The binder covered a surface made mostly of loops on a rhodanese domain-containing protein from Orbiliaceae, where acidic and polar side chains lay beside an arginine and several hydrophobic residues.

Target sequence: METDPPLKRISREELAALLLDAQKEAPQPDDQTAAAAAPAPKPTIAIIDVRDSDHVGGHIRSSIHSPSTTLGIDMDTLLPKLKSYDKVIFHCALSQQRGPSAAYKYLRTKRALEQRRRLATSAEEEELLFGSISGGKGEGAQEVYVLDGGFVKWQEKYGGDERLTEKYDAEIWKEGYDY

Starting binder, 74 residues: MTLEEYKELPEEYLKNPTNEDVVELVVLHKYLKKTMKDATYEEFKEEFEKFYKPPFKSEKAKEELIEVLYKNLR

This is the structural model for those sequences.
Amino acid sequence: METDPPLKRISREELAALLLDAQKEAPQPDDQTAAAAAPAPKPTIAIIDVRDSDHVGGHIRSSIHSPSTTLGIDMDTLLPKLKSYDKVIFHCALSQQRGPSAAYKYLRTKRALEQRRRLATSAEEEELLFGSISGGKGEGAQEVYVLDGGFVKWQEKYGGDERLTEKYDAEIWKEGYDY
Amino acid sequence: MTLEEYKELPEEYLKNPTNEDVVELVVLHKYLKKTMKDATYEEFKEEFEKFYKPPFKSEKAKEELIEVLYKNLR
Repeated sequence: METDPPLKRISREELAALLLDAQKEAPQPDDQTAAAAAPAPKPTIAIIDVRDSDHVGGHIRSSIHSPSTTLGIDMDTLLPKLKSYDKVIFHCALSQQRGPSAAYKYLRTKRALEQRRRLATSAEEEELLFGSISGGKGEGAQEVYVLDGGFVKWQEKYGGDERLTEKYDAEIWKEGYDY
Repeated sequence: MTLEEYKELPEEYLKNPTNEDVVELVVLHKYLKKTMKDATYEEFKEEFEKFYKPPFKSEKAKEELIEVLYKNLR
């Protein structure tokens, strides 16, 4: 194949539902206040916002900002953070270029590391290359998506919803964007 | 500036502009209108160049875009 296959996309409505469902599974403040500070359920969804200078006027709640311009360098830090998530969602402002490119780069880097691990010739080399290996998601188990419409479409529907968007500045967005 | 006016700028000044280049320009400029409305041209230019780095057609094109944005900062 001469080109990469199409990346999976997720709608703003599907992502919002996932995020709200995750919030329901968190321990509730008045819920039997287990003195046991029972551990919160582990987050299963990571959202990677790759906007650059346009990372202003709000962002999706709990998203990780990893600017596309430095992602090549930052990938080494990002990969270990993301290895145990069930779903990783990339987005930029429109999810037409930067978001898809970031998702592709992530997938290629994962594939290259897994291939290098299979070729490791000693336990020491395997530990070095895969050193923080946990029960992370195996090849193909982790779902990687691009958020369709990016932050522009997200904020049109969810900018004012504090459960879903942080630090929203409606003034930035009030005239709309026709693309 | 109107959205239509913003859309024309990347076509005039950038190499192979994309829709994302347009959105980034609009969002950054609106942000700078809030944070640098009293800045000098040199202060604005320095801050803008720090953040907006698509391929320009030339250095002259970049300077012209910055001048247009500065004139419309208020």

The binder's second helix made most of the contacts, reaching the target's D52–V56 and L94–R98 stretches and its C-terminal region. Every mutation below was in the binder, and each variant was built on the incumbent, the best design up to that point. All structures and outcomes were computed predictions, and none was confirmed by experiment.

## Variant 1: N19Y, E24K, K34R

In helix 2, N19 hydrogen-bonded to target Q96, and K34 paired with target D169. E24 hydrogen-bonded to target S53 and formed a salt bridge with R98, despite lying near the acidic D52 and D54.

The predicted binding outcome against the incumbent was a loss. Y19 reached target L94, D178 and Y179, and R34 kept its salt bridge. K24 paired with target D52 but brought positive charge near R98, while binder T18 and E20 lost hydrogen bonds to target Q97. The charge reversal may have cost more than it gained, though it was not tested alone.

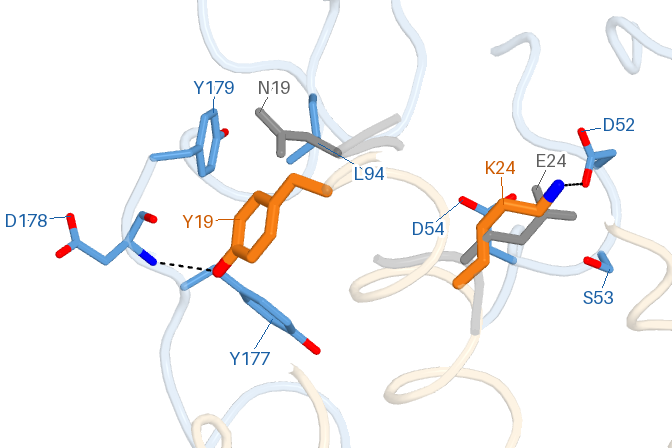
E24K and N19Y near target D52, S53, D54, L94 and Y179, with old side chains gray, new ones orange and target residues blue. In every panel, a dashed line is a polar contact in that particular model; a bond that most other predictions lack is treated as absent in the text.

## Variant 2: L3I, N19F, E20M

L3, in helix 1, rested on target Y177 and D178, and N19 bonded to Q96. E20, in helix 2, lay against target L94 and Q97, hydrogen-bonded to the Q96–R98 backbone and formed a salt bridge with R98.

Together, these mutations severely impaired predicted binding, and no reliable pose emerged. Methionine could supply neither the charge nor the hydrogen bonding of E20, one plausible cause.

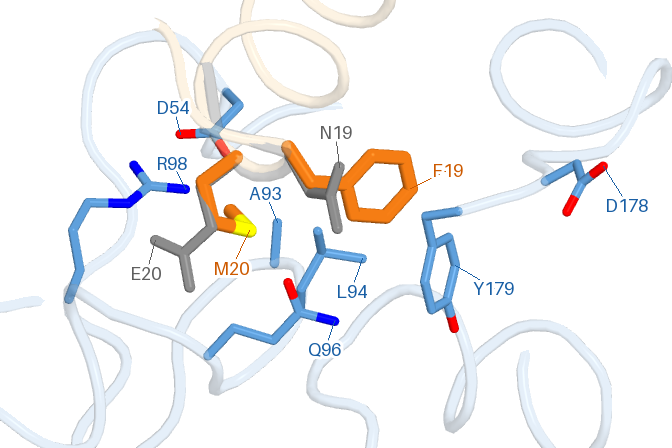
E20M and N19F laid onto the earlier pose, near target L94, Q96 and R98.

## Variant 3: E20A, V27H, Y52P

E20 held the target's Q96–R98 backbone, and V27, in helix 2, nestled against target D54, W173 and Y177. The binder's loop residue Y52 only grazed target S53.

Modelled binding fell far below the incumbent's, and the binder's placement was uncertain. Alanine removed the carboxylate, histidine may have crowded the valine's site, and proline could have distorted the loop.

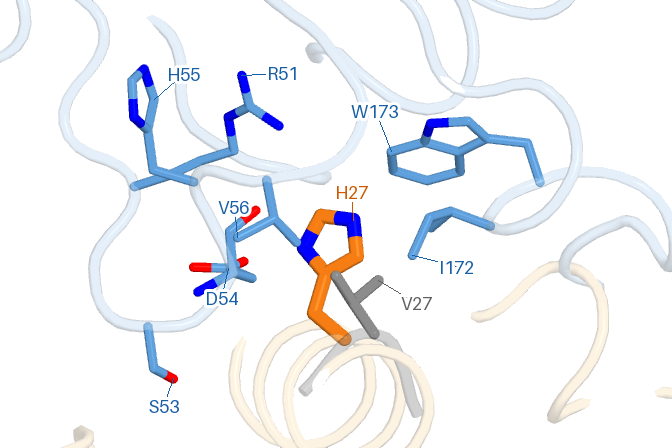
V27H overlaid on the earlier pose, near target D54, V56 and W173.

## Variant 4: E20N, V27Y, L28Q

Alongside the contacts of E20 with target R98 and V27 with W173, L28 in helix 2 leaned on target S53.

The complex was predicted to be much weaker and had no dependable geometry. Asparagine was probably a poor substitute for glutamate, being shorter and neutral, but the bulky Y27 or polar Q28 could also have contributed.

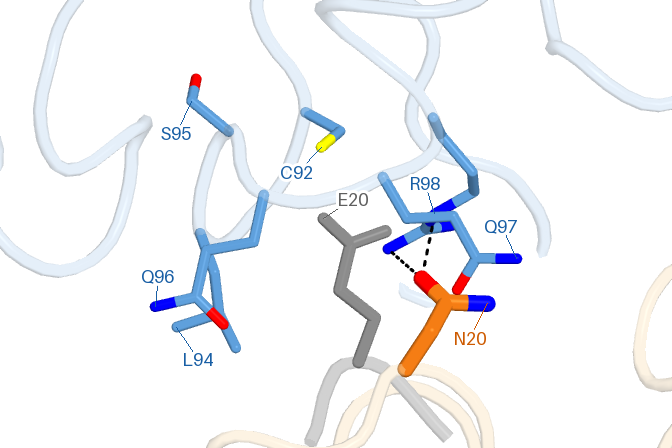
E20N beside target L94, Q96, Q97 and R98.

## Variant 5: E20Y

This mutation alone replaced the glutamate that engaged target R98 and the adjoining backbone.

Relative to the incumbent, the computed outcome was a loss, with no trustworthy pose. The likely reason was that a large neutral ring could not replace a carboxylate suited to both backbone NH groups and an arginine.

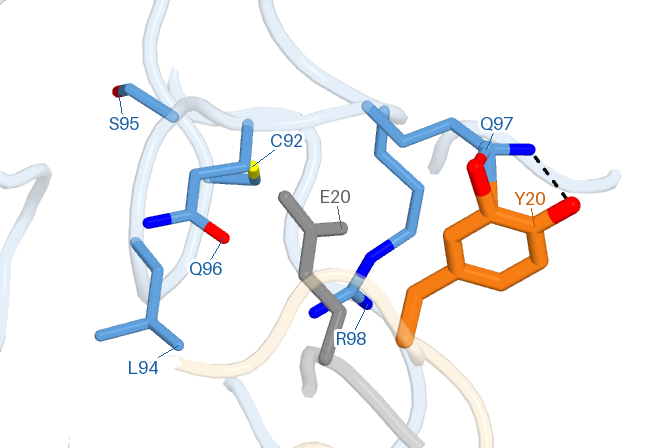
E20Y beside target residues L94 through R98.

## Variant 6: K7Y, N19Q, K34S

K7, in helix 1, and K34 formed salt bridges with target D178 and D169, respectively. N19 bonded to target Q96.

These mutations reduced predicted binding and left the pose unresolved. Removing two positive charges that faced aspartates may have mattered, although a contribution from the longer Q19 could not be excluded.

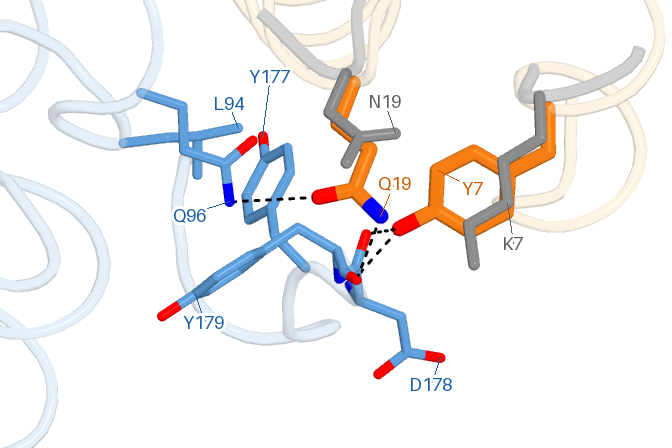
N19Q and K7Y near target Q96, Y177, D178 and Y179.

## Variant 7: K7R, E20A, F51W

K7 paired with target D178, and E20 with target R98. F51, in helix 3, touched target S53 and hydrogen-bonded to it through its own backbone.

Predicted binding was far poorer than the incumbent's, and the binder could not be placed with confidence. Arginine retained the charge and tryptophan the aromatic character, so suspicion fell mainly on E20A.

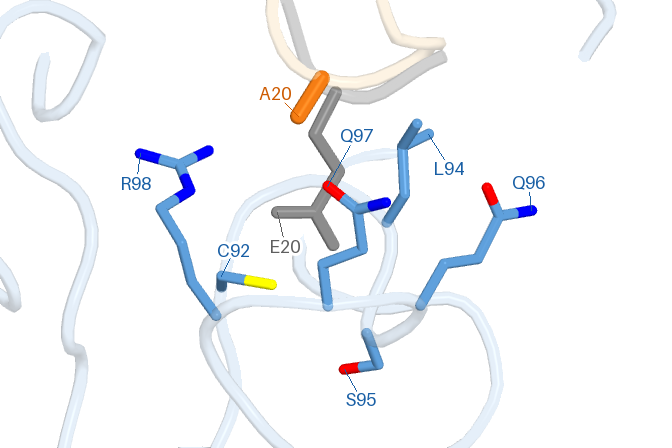
E20A next to target L94, Q96, Q97 and R98.

## Variant 8: L3M, V27K, F51Y

L3 and V27 both contacted target Y177, with V27 also meeting D54 and W173. F51 sat against target S53.

The modelled complex was much weaker and lacked a credible pose, even with E20 intact. The least conservative mutation was V27K, and a long, charged side chain may have fitted badly in that partly aromatic site.

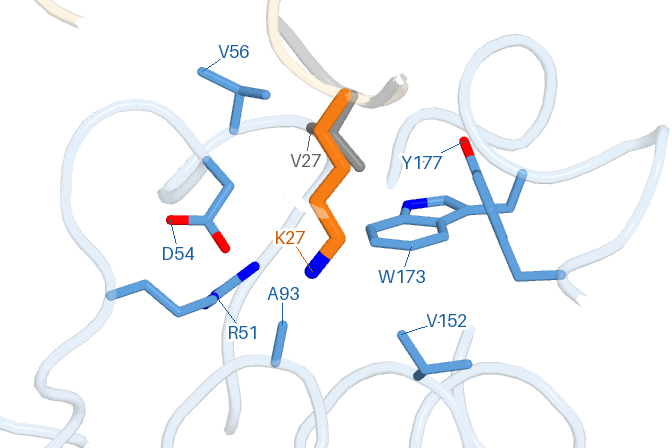
V27K superimposed on the earlier pose, near target D54, W173 and Y177.

## Variant 9: N19F, V27N, K30L

N19 bonded to target Q96, and V27 lay against W173 and Y177. K30, in helix 2, touched target I172, bonded to its backbone and paired with E175.

The predicted result was a large loss against the incumbent, without a reliable pose. Asparagine was near valine in size, suggesting that position 27 also needed nonpolar character, but F19 and L30 gave up polar contacts as well.

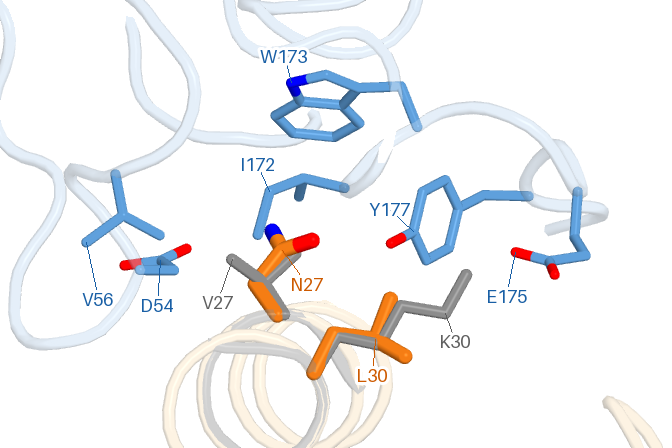
V27N and K30L laid onto the earlier pose, near target I172, W173, E175 and Y177.

## Variant 10: L3K

This mutation put a positive charge where leucine had rested on target Y177 and D178.

It had essentially no effect on predicted binding. K3 merely brushed target E175, G176 and D178. Binder Y31 took over contact with target I172 from K30, and V27 lost contact with target Y177. Position 3 appeared peripheral, and nearby acids did not guarantee a salt bridge.

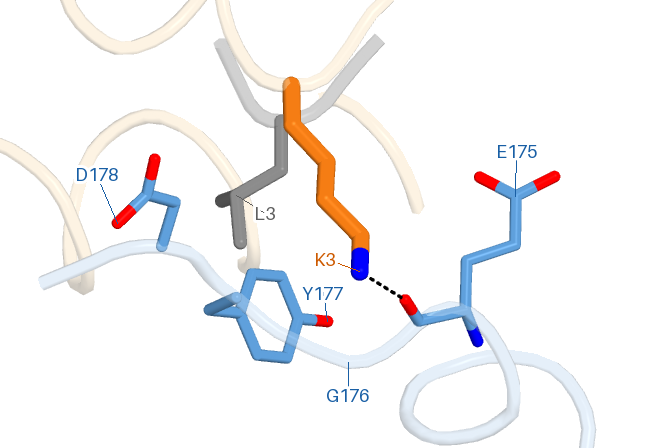
L3K near target E175, G176, Y177 and D178.

## Variant 11: E20L, L28Q, Y31L

Along helix 2, E20 engaged target Q96–R98, L28 touched target S53, and Y31 covered target V56.

Computed binding dropped far below the incumbent's, and no convincing pose was found. Leucine at position 20 could presumably offer packing but none of the polar bonds. The effects of the other two mutations could not be separated out.

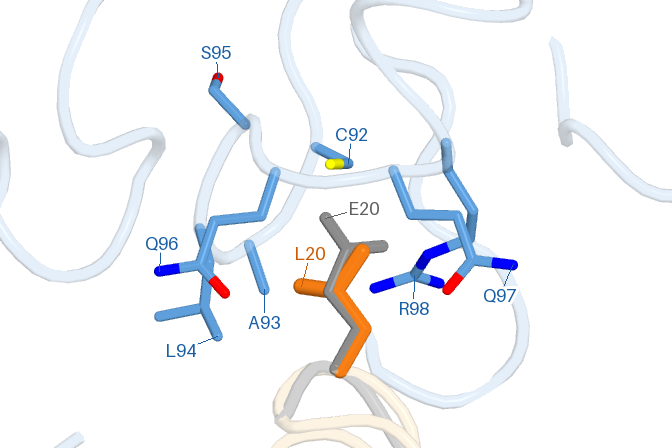
E20L overlaid on the earlier pose, near target L94, Q97 and R98.

## Variant 12: V26Q, F51L, K60E

V26, in helix 2, lay on target Y177, and F51 contacted target S53. K60, in helix 4, had no persistent target contact.

The complex was predicted to be much tighter, and this variant became the incumbent. Q26 stayed on target Y177 and added a hydrogen bond to the D178 backbone. L51 kept the backbone bond to target S53. Binder K30 shifted from its bonds with target I172 and E175 to G176 and Y177, and K34 gained contact with target E171. Glutamine's reach and polar tip may have helped, but no mutation was isolated.

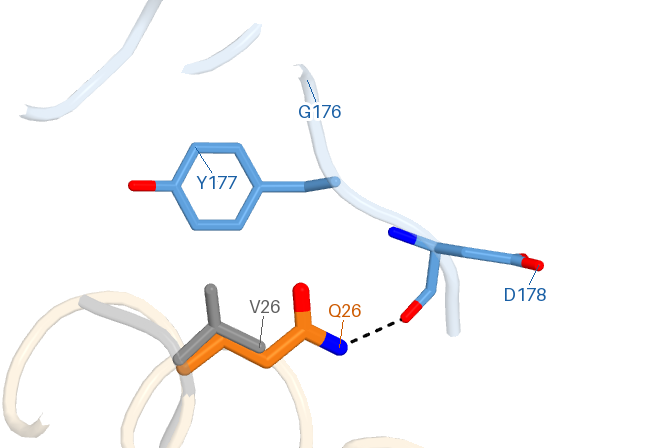
V26Q beside target G176, Y177 and D178.

## Variant 13: L3Q, E20Y, E24T

In the new incumbent, L3 touched target G176. E20 and E24 both paired with target R98 and bonded to the Q96–Q97 backbone and S53, respectively.

The predicted outcome was a large loss, with the pose uncertain. Removing both acidic partners of target R98 was the likeliest explanation.

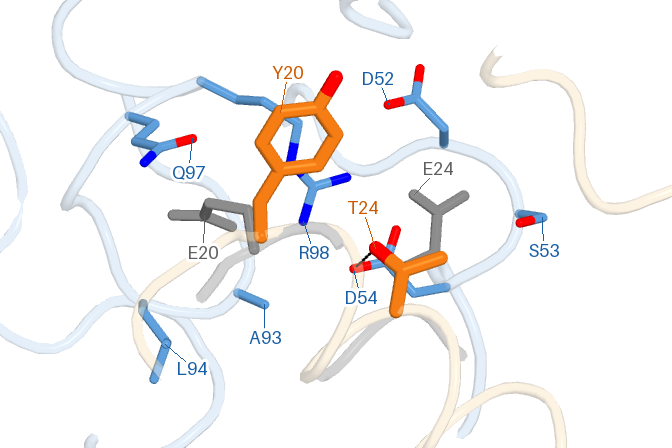
E20Y and E24T near target S53, D54, Q97 and R98.

## Variant 14: E8K, E67K, K71E

These charge reversals fell at E8 in helix 1 and E67 and K71 in helix 4, none of which consistently touched the target.

They improved predicted binding and were carried forward. The new residues also made no lasting contacts, leaving the gain unexplained by the interface. A less negative binder may have suited this acidic surface.

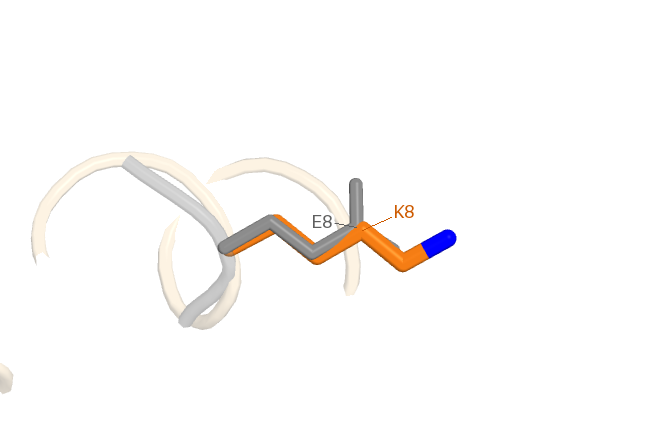
E8K, with no target residue close enough to be drawn.

## Variant 15: E20R

E20 still bonded to the target's Q96–R98 backbone and paired with R98.

Modelled binding was far weaker than the incumbent's. R20 found a salt bridge with target D52 but lost the backbone bonds and set its positive charge against R98. Binder K30 also lost contact with target Y177. The new ion pair apparently could not replace the glutamate's network.

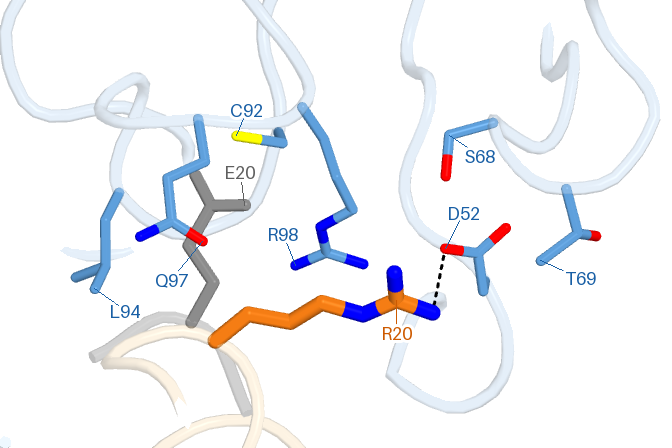
E20R near target D52, L94, Q97 and R98.

## Variant 16: P10A

P10 sat within helix 1 and had no regular contact with the target.

With alanine there, the predicted complex was tighter, and the mutation was kept. A10 made no steady contact either, but binder L3 and V22 reached target Y179, and E20 traded its backbone bond to target R98 for one to S95. L3 left target G176, and Q26 lost its bond to D178. Removing proline may have let the helix settle differently.

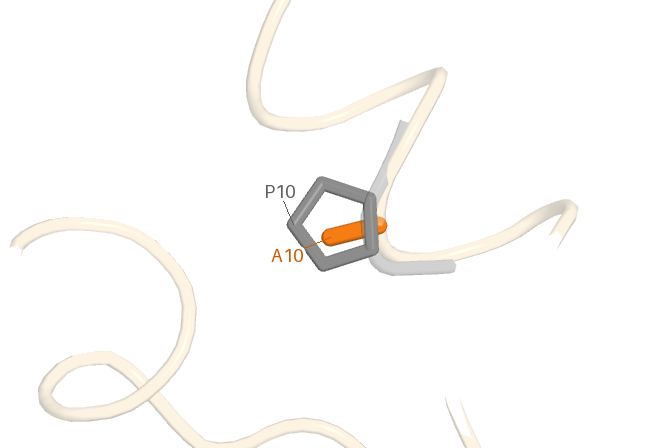
P10A, with no target residue near enough to be shown.

## The final design

The best design came from variant 16 and carried E8K, P10A, V26Q, F51L, K60E, E67K and K71E. Its interface was modelled confidently, and its predicted binding was far better than the starting binder's.

Final sequence: MTLEEYKKLAEEYLKNPTNEDVVELQVLHKYLKKTMKDATYEEFKEEFEKLYKPPFKSEEAKEELIKVLYENLR

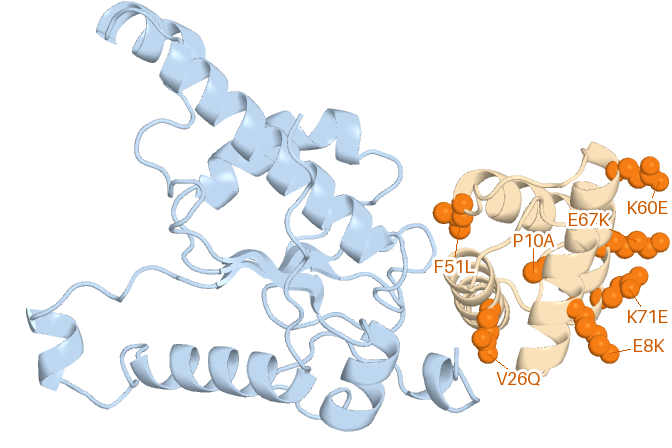
The final complex, with the target pale blue, the binder pale orange and side chains differing from the start as orange spheres.

## What the predictions favored

The clearest preference was for glutamate at binder position 20, facing target R98 and the S95–Q97 backbone. Every variant replacing it fared worse, including two single mutations. The predictions also favored an acidic E24 between target S53 and R98 and a compact, nonpolar V27 against D54, W173 and Y177, although both were changed only in combinations.

Around this core, the favored design placed binder Q26 against target Y177, with hydrogen bonds to G176 and Y179, and packed L3, K7, N19, V22 and V23 around that terminal tyrosine. Binder T18 and N19 supplied polar partners for target Q97 and Q96, while K30 and K34 supplied positive charges for target E175 and D169. Positions 3 and 51 appeared more tolerant, and mutations away from the interface also helped.

The predictions argued against neutral or positive residues at position 20 and, less firmly, against losing the acid at 24, placing bulky or polar groups at 27, or removing the lysines that faced the target's acidic residues.